Q: The target is a DUF306 domain-containing protein from Alphaproteobacteria, with this sequence: MPVSHFTKMISWPARLVPVLLVALTACAGDETLSAYGAAGKTWRLSQIDGAPFSAAATLEFPAPGKIAGQAPCNAYRAESTAPYPWFDTTGLSSTRKVCPELLEETRFLEALQTMGEAEVTGDVLILRNGSGREMLFRADG

The starting binder is a nanobody, numbered sequentially along its chain: QVQLVESGGGLVQAGGSLRLSCAASGSNFSDDAMGWYRQAPGKQRELVAAIYDGESPYYADSVKGRFTLSRDNAKNTVYLQMNSLKPEDTAVYYCNVPLFRSYWGQGTQVTVSS

The predicted pose of the binder on its target:
């Protein structure tokens, strides 16, 4: 009788190993910019390539791996799954309205889709790419 | 290589009509807007009318009800029918596709005499 209890206790650790492996994969779920200070804020575009942006554009992180916002004419959304400090945009979609800022909207959305790196410090978000392009956002606008 | 060729401008009396054409080539434009801008001497270029395929056109307030935009995707061509023309419509008219927004052709001159 005492040996059978010890055998059951030894088999218990083997069952915990599979649970830990599943938990480890679940804990690595959000490595995106949304986990590093970007979520819960509305980021307003201030500059592209050091020049003031003349129209209204926003960027938000509504869920892990998701971005969305208001471009000058249209609402947009995309996937953004790269782990911080990397950044990507895939599957961008938008509503299809024309407004007077149409060319600035296209400039914003095109620049956003070229970005490959991110830096968040407080209320400043900077996106960059390997060709020297840069977008500066501020959270308190 | 993207090319945009504007045509159909000219001299017309106030109250007259013109039809502008823009033929686009060198890419597939079916998913982008196409439209017309104009620039009068000493003024900034302004959006006149533009359309996404399958959507209602946008018109500037100054031309609404007088200008009609239409699009033929099979020909990659956009048309601007300009009726009831006024001297303040005098400008160079440019076709543009926002994805190629930095590319501007020679335009077509529209001159409306009083």
């Amino acid at each position: 009788m005492p040996v059978s209890h010890f055998t059951k206790m030894i088999s218990w650790p083997a069952r915990l190993v599979p649970v830990l492996l599943v938990a480890l994969t679940a804990c690595a779920g959000d490595e995106t910019l949304s986990a590093y200070g970007a979520a819960g804020k509305t980021w307003r575009l201030s500059q592209i390539d050091g020049a003031p942006f003349s129209a209204a554009a926003t960027l938000e992180f509504p869920a892990p791996g998701k971005i969305a916002g208001q471009a000058p004419c249209n609402a947009y959304r995309a996937e953004s799954t790269a782990p911080y400090p990397w950044f990507d945009t895939t599957g961008l979609s938008s509503t299809r309205k024309v407004c007077p800022e149409l060319l600035e909207e296209t400039r914003f959305l095109e620049a956003l889709q070229t970005m490959g790196e991110a830096e968040v410090t407080g209320d400043v978000l900077i996106l960059r790419n390997g060709s020297g392009r840069e977008m500066l956002f501020r959270a308190d606008g | 290589q993207v090319q945009l060729v504007e045509s159909g401008g000219g001299l017309v009396q106030a109250g007259g009509s013109l039809r502008l054409s823009c033929a686009a080539s060198g890419s597939n434009f079916s998913d982008d807007a196409m439209g017309w801008y104009r620039q009068a001497p000493g003024k900034q270029r302004e959006l006149v009318a533009a359309i996404y395929d399958g959507e209602s056109p946008y018109y500037a307030d100054s031309v609404k009800g007088r200008f009609t935009l239409s699009r033929d995707n099979a020909k990659n061509t956009v048309y601007l029918q300009m009726n009831s023309l006024k001297p303040e419509d005098t400008a160079v008219y440019y076709c543009n596709v926002p994805l190629f927004r930095s590319y501007w052709g020679q335009g077509t001159q529209v001159t409306v005499s009083s």

A: Every structure and outcome here is a computed prediction about the binding interface, not a measurement.

Q: The first mutant changes the binder's CDR2, isoleucine 51 to valine and tyrosine 52 to glutamine. Ile51 grazes target Val98, while Tyr52 rests against the target's Arg96, Lys97, Val98 and Leu102. Is association predicted to weaken or strengthen?

A: To weaken greatly, with no reliable pose. Losing the broad aromatic ring is a plausible cause, though the two changes cannot be separated.

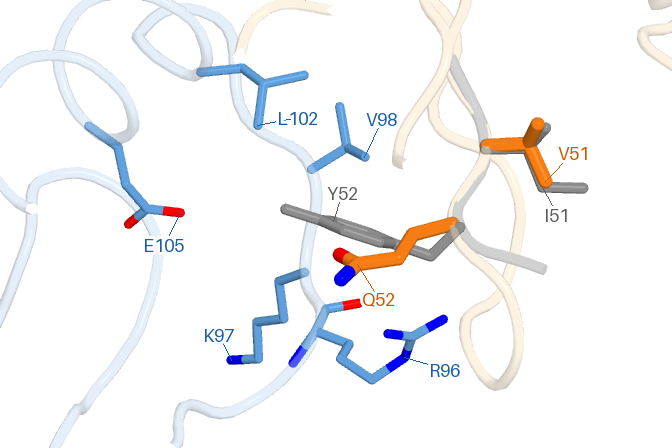
Tyrosine 52 to glutamine and isoleucine 51 to valine, overlaid on the parent pose near target Arg96, Lys97, Val98 and Leu102, with old side chains gray, new ones orange and target residues blue. Here and below, any dashes link polar atoms that lie close in one sampled model; the text counts only contacts that most of the models share.

Q: Next are tyrosine 52 to leucine and tyrosine 58 to phenylalanine. Tyr58, also in CDR2, lies against target Val98 and Pro100. Is this a predicted improvement or regression over the parent sequence?

A: A large regression, again without a dependable pose. Both replacements are hydrophobic, so hydrophobicity alone seems insufficient; ring shape or a hydroxyl may matter.

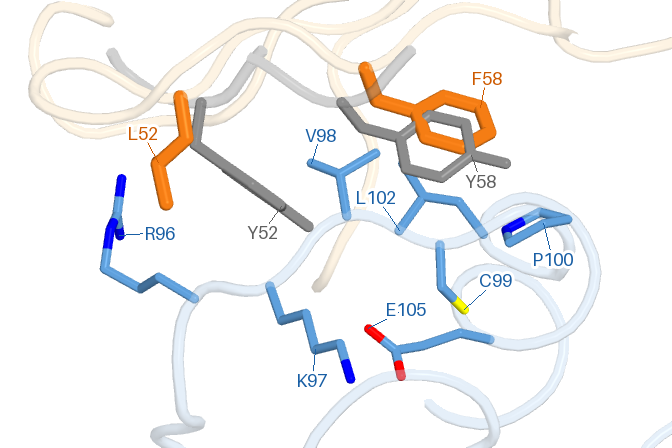
Tyrosine 52 to leucine and tyrosine 58 to phenylalanine, beside target Arg96 through Pro100 and Leu102.

Q: In CDR3, take proline 98 to valine and serine 102 to asparagine. Pro98 meets the target's helical Leu102, Leu103 and Thr106; Ser102 has no stable contact. Tell me whether the mutant gains or loses predicted affinity.

A: It loses affinity. Valine keeps target Leu102 and Thr106 but not Leu103, which asparagine only brushes. Salt bridges from binder Glu55 to target Arg96 and binder Arg101 to target Glu110 disappear, which may contribute.

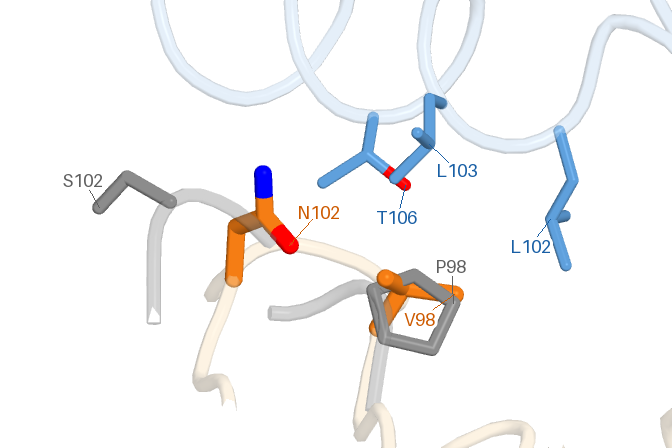
Proline 98 to valine and serine 102 to asparagine, with target Leu102, Leu103 and Thr106.

Q: Consider aspartate 31 to glutamate and tyrosine 58 to lysine. Asp31, in CDR1, makes a backbone hydrogen bond to target Arg96, and Tyr58 covers target Val98 and Pro100. Does modelled association weaken or strengthen?

A: It weakens sharply, and the binder's placement becomes uncertain. A charged, flexible lysine probably suits that nonpolar patch poorly, although glutamate may share the blame.

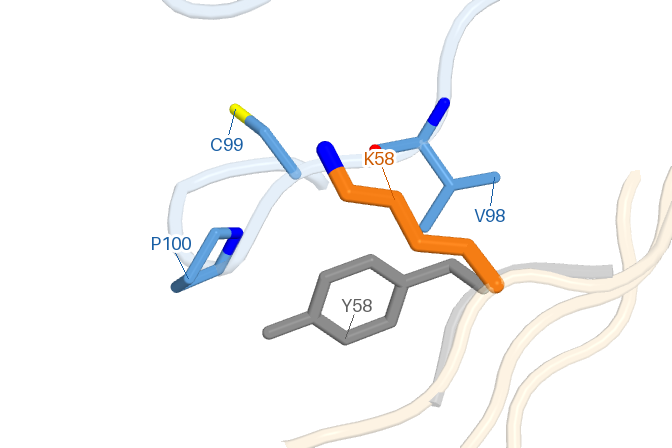
Tyrosine 58 to lysine, overlaid on the parent pose beside target Val98, Cys99 and Pro100.

Q: What about phenylalanine 29 to valine with proline 98 to leucine? Phe29, in CDR1, has no lasting target contact, while Pro98 sits on the target helix. Is an improvement or a regression expected?

A: A regression. Leucine touches target Leu102 and Thr106 but misses Leu103. Binder Phe100 picks up target Leu92 and Leu109, while binder Glu55 loses target Arg96. Either change could be responsible.

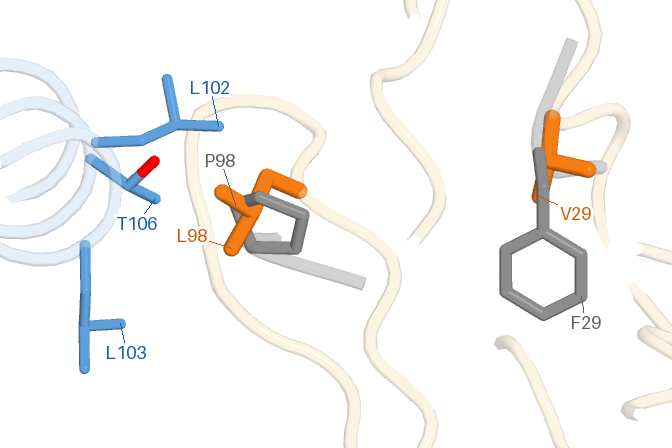
Proline 98 to leucine and phenylalanine 29 to valine, with target Leu102, Leu103 and Thr106.

Q: Now take tyrosine 52 to tryptophan and aspartate 53 to asparagine. Both old CDR2 residues touch target Arg96, Asp53 through a backbone hydrogen bond. Is predicted affinity gained or lost?

A: Much is lost, and no trustworthy pose emerges. Tryptophan may be too bulky here, and removing a negative charge near the arginine could add to the cost.

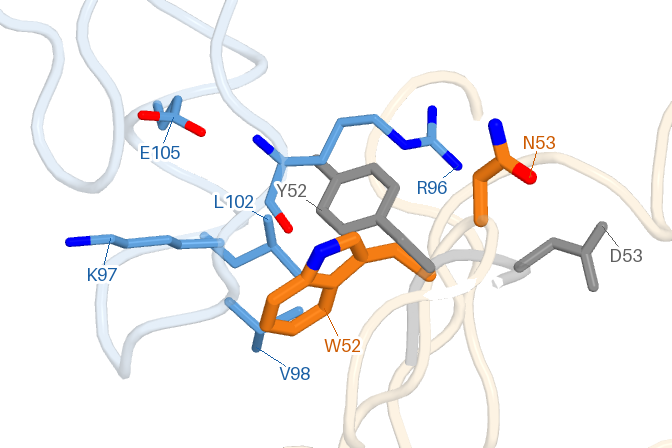
Tyrosine 52 to tryptophan and aspartate 53 to asparagine, overlaid on the parent pose near target Arg96, Lys97, Val98 and Leu102.

Q: Another mutant pairs tyrosine 52 to aspartate with glutamate 55 to methionine. Glu55, in CDR2, forms a salt bridge with target Arg96, which Tyr52 also touches. Does this weaken or strengthen the computed association?

A: It weakens it greatly, leaving the pose unresolved. Aspartate offers a charge to the basic target loop but probably cannot replace the ring's packing, and methionine cannot form the salt bridge.

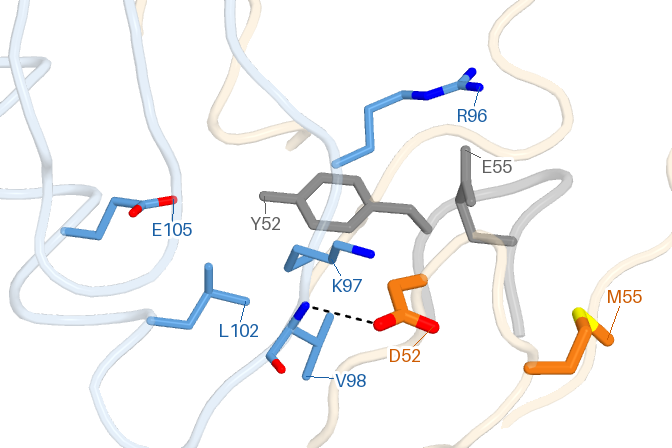
Tyrosine 52 to aspartate and glutamate 55 to methionine, near target Arg96, Lys97, Val98 and Leu102.

Q: Take phenylalanine 29 to isoleucine alone, at a position without steady target contact. Is that a predicted improvement or regression?

A: A regression. Isoleucine makes no steady contact either, so the contacts do not explain it. Phe29 may support the shape of CDR1 from within.

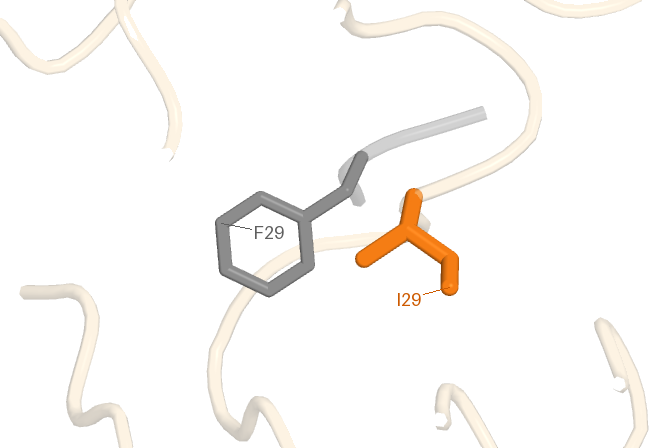
Phenylalanine 29 to isoleucine, with the parent overlaid on the new pose and no target residue close enough to draw.

Q: Next come aspartate 31 to asparagine and tyrosine 52 to phenylalanine, both at positions touching target Arg96. Does the mutant gain or lose modelled affinity?

A: It loses affinity, though a pose survives. Phenylalanine keeps all of tyrosine's packing partners, suggesting that ring shape matters, while Asn31 only skims target Arg96. The cost could come from the missing hydroxyl or from position 31's lost charge and hydrogen bond.

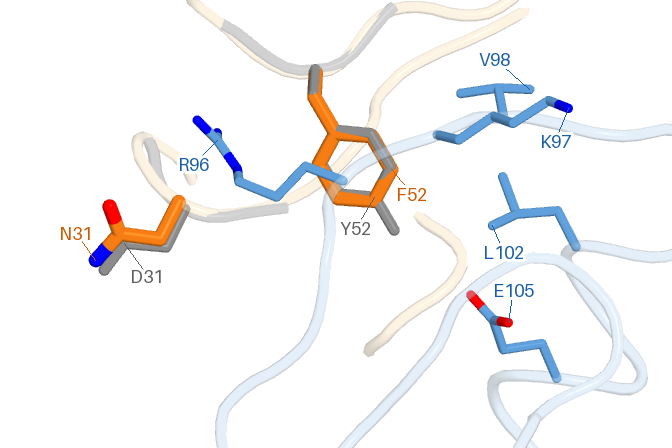
Tyrosine 52 to phenylalanine and aspartate 31 to asparagine, near target Arg96, Lys97, Val98 and Leu102.

Q: Proline 98 to serine, on its own, replaces the CDR3 residue lying against target Leu102, Leu103 and Thr106. Is association expected to weaken or strengthen?

A: To strengthen, and this mutant becomes the parent sequence. Serine only grazes target Thr106, but binder Phe100 now settles against target Leu92, Ser93 and Ser94. Binder Asp53 and Glu55 lose their bonds to target Arg96. Removing proline's backbone constraint may let CDR3 reach the target loop.

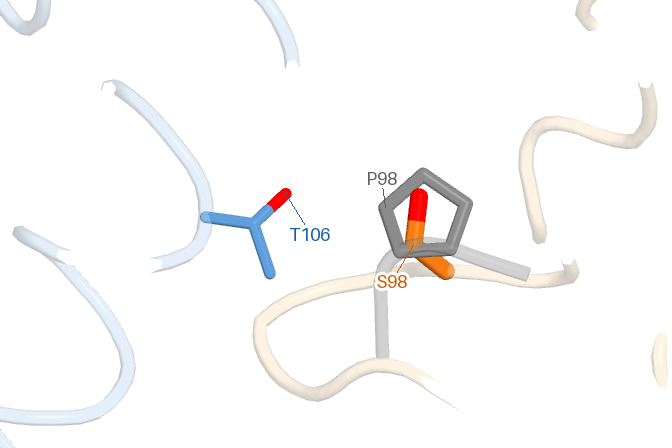
Proline 98 to serine beside target Thr106, with the parent overlaid on the new pose.

Q: On that parent sequence, take aspartate 31 to glutamine and leucine 99 to arginine. Asp31 now forms a salt bridge with target Arg96, and Leu99, in CDR3, leans on the same residue. Is this a predicted improvement or regression?

A: An improvement, and both changes are carried forward. Arg99 hydrogen bonds to target Ser94, including its backbone, and lies along target Arg96 despite their like charges. Gln31 hardly touches that arginine, while binder Asp53 regains its backbone hydrogen bond to it. The new bonds plausibly outweigh the repulsion, but neither change is isolated.

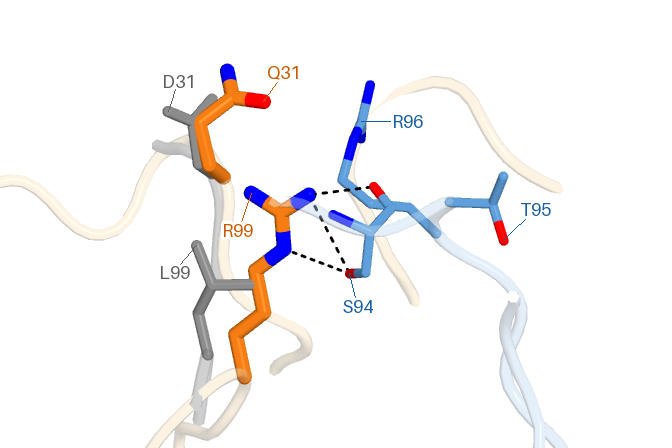
Leucine 99 to arginine and aspartate 31 to glutamine, with target Ser94, Thr95 and Arg96.

Q: Serine 102 to tryptophan enlarges a CDR3 residue that now brushes target Leu103, Thr106 and Glu110. Tell me whether predicted affinity rises or falls.

A: Neither; it is about unchanged, and the parent sequence stays. Tryptophan rests on target Thr106 and Arg107, and binder Glu55 regains its salt bridge, but binder Arg101 loses its packing on target Glu110. These effects may cancel.

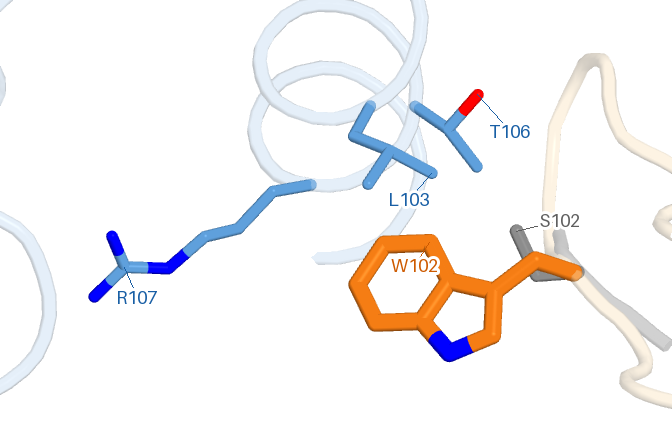
Serine 102 to tryptophan, beside target Leu103, Thr106 and Arg107.

Q: Serine 98 to proline and arginine 99 to leucine restore the starting CDR3. Ser98 lightly touches target Leu102 and Thr106, and Arg99 bonds to target Ser94. Does modelled association weaken or strengthen?

A: It weakens greatly. Proline recovers its helix contacts, but leucine cannot make arginine's side-chain hydrogen bonds, and binder Phe100 leaves target Leu92, Ser93 and Ser94. Holding that loop appears to be worth more than proline's packing.

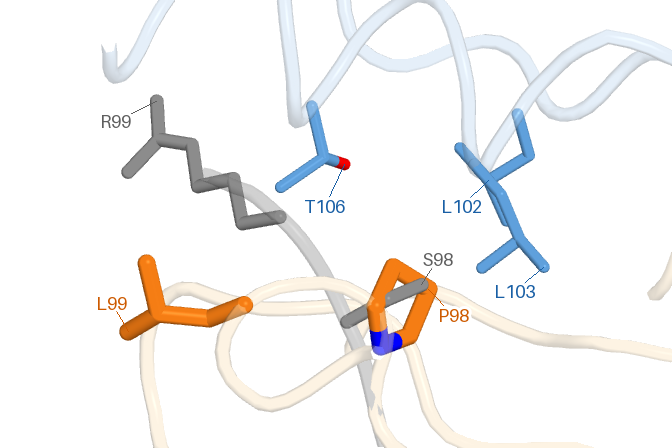
Arginine 99 to leucine and serine 98 to proline, near target Leu102, Leu103 and Thr106, with the parent overlaid on the new pose.

Q: What of phenylalanine 100 to lysine? This CDR3 ring touches target Leu92, Ser93, Ser94 and Leu109, and the residue makes a backbone hydrogen bond to target Gln113. Is an improvement or a regression predicted?

A: A large regression. Lysine contacts only target Gln113, and binder Arg99 loses its hold on target Ser94 and Arg96. The ring likely fills a partly hydrophobic site between loop and helix while positioning its neighbor.

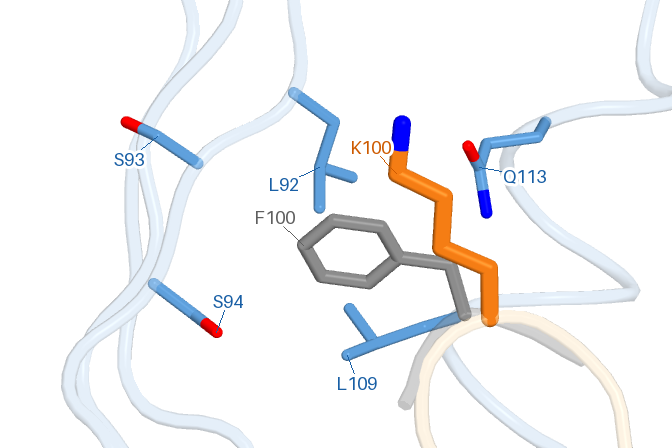
Phenylalanine 100 to lysine, with target Leu92, Ser93, Ser94, Leu109 and Gln113.

Q: Now take tyrosine 58 to leucine and phenylalanine 100 to leucine. Tyr58 covers target Val98 and Pro100, and Phe100 spans the target's loop and helix. Does the mutant gain or lose computed affinity?

A: It loses affinity. Binder Leu58 keeps both contacts and adds target Cys99. Binder Leu100 touches target Leu109 and Gln113 but misses the loop, and binder Arg99 loses its bond to the target's Ser94 backbone. Leucine's shorter reach at 100 is a likely cause, though position 58 may contribute.

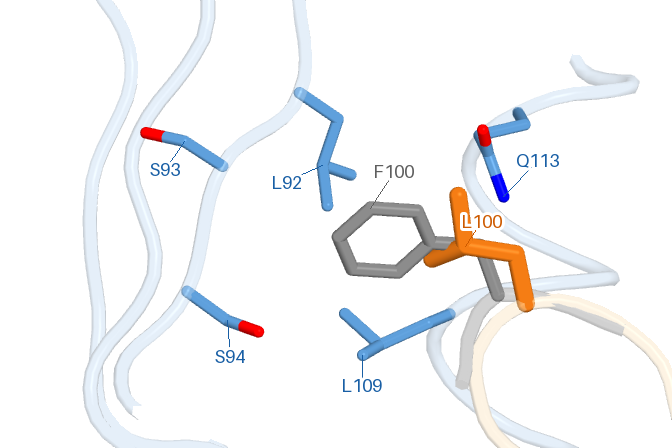
Phenylalanine 100 to leucine, with target Leu92, Ser93, Ser94, Leu109 and Gln113.

Q: Consider tyrosine 52 to histidine with aspartate 53 to asparagine. Tyr52 currently lies along target Arg96, Lys97 and Val98, and Asp53 has its backbone hydrogen bond to target Arg96. Is association predicted to weaken or strengthen?

A: To weaken. Asparagine preserves that bond, but histidine reaches only target Arg96. The smaller, more polar ring probably covers too little of the loop, although the lost charge could also matter.

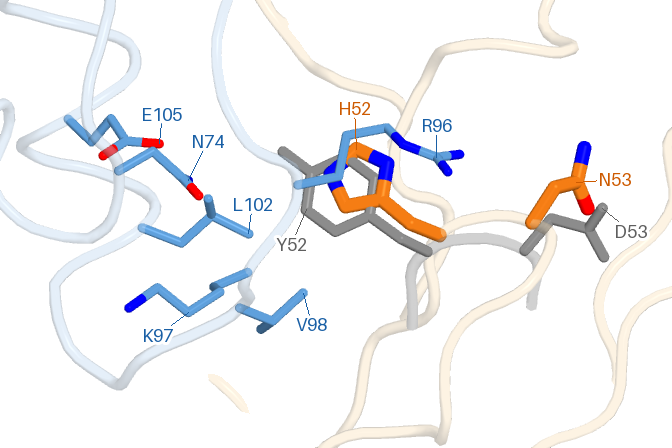
Tyrosine 52 to histidine and aspartate 53 to asparagine, near target Arg96, Lys97 and Val98.

Q: Next are serine 98 to glutamine and serine 102 to alanine. Both CDR3 serines make only glancing contact with the target helix. Is this an expected improvement or regression?

A: An improvement, and both changes join the parent sequence. Gln98 packs against target Leu102, Leu103 and Thr106 and hydrogen bonds to Thr106, while Ala102 stays peripheral. Glutamine seems to restore helix contact without proline's constraint, though alanine's share is unknown.

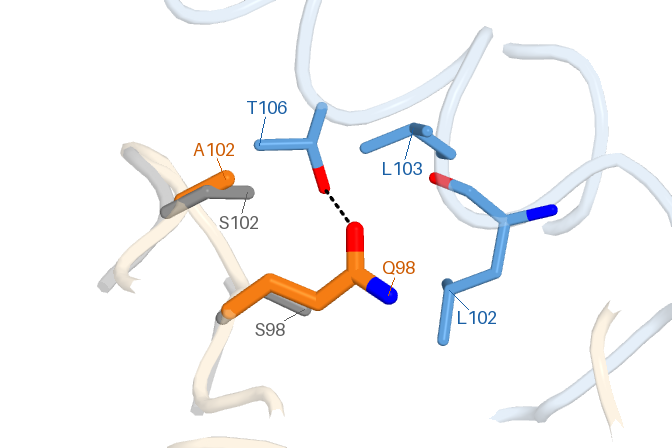
Serine 98 to glutamine and serine 102 to alanine, beside target Leu102, Leu103 and Thr106.

Q: Arginine 99 to tryptophan replaces the residue that bonds to target Ser94 and lies along target Arg96. Is modelled affinity gained or lost?

A: It is lost. Tryptophan still packs against target Arg96, but the Ser94 hydrogen bonds vanish, as does binder Phe100's backbone bond to target Gln113. This suggests that arginine's hydrogen bonding matters more than bulk.

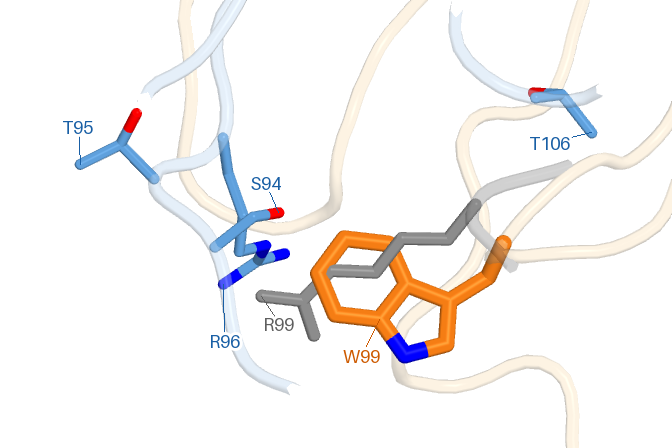
Arginine 99 to tryptophan, with target Ser94, Thr95, Arg96 and Thr106.

Q: Which design is best overall?

A: The one carrying aspartate 31 to glutamine, proline 98 to glutamine, leucine 99 to arginine and serine 102 to alanine. It is predicted to bind far better than the start, with a confidently modelled interface.

Its sequence is: QVQLVESGGGLVQAGGSLRLSCAASGSNFSQDAMGWYRQAPGKQRELVAAIYDGESPYYADSVKGRFTLSRDNAKNTVYLQMNSLKPEDTAVYYCNVQRFRAYWGQGTQVTVSS

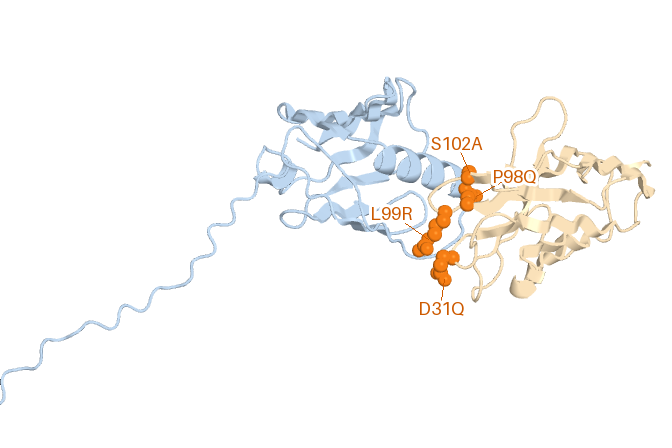
The whole final complex, with the target pale blue, the binder pale orange and side chains that differ from the start as orange spheres.

Q: What does this target want from a binder?

A: The predictions favor gripping both the target's loop, from Leu92 to Pro100, and its adjoining helix. In the binder's CDR3, they favor phenylalanine at 100 to span the two, arginine at 99 to hydrogen bond with target Ser94, and glutamine at 98 to pack and bond at target Thr106. Position 102 appears tolerant.

In CDR2, they favor Tyr52 along target Arg96 to Val98, Tyr58 over target Val98 and Pro100, and Asp53's backbone bond to target Arg96, though changes here were only tried in pairs. Binder Tyr37 and Trp104 cover target Leu103, binder Ala50 meets target Val98, and binder Arg101 meets target Glu110, all untested by changes.

The predictions argue against proline at binder position 98, lysine at 100, a hydrophobic replacement for Arg99, and replacing Tyr52 or even Phe29, which makes no steady target contact.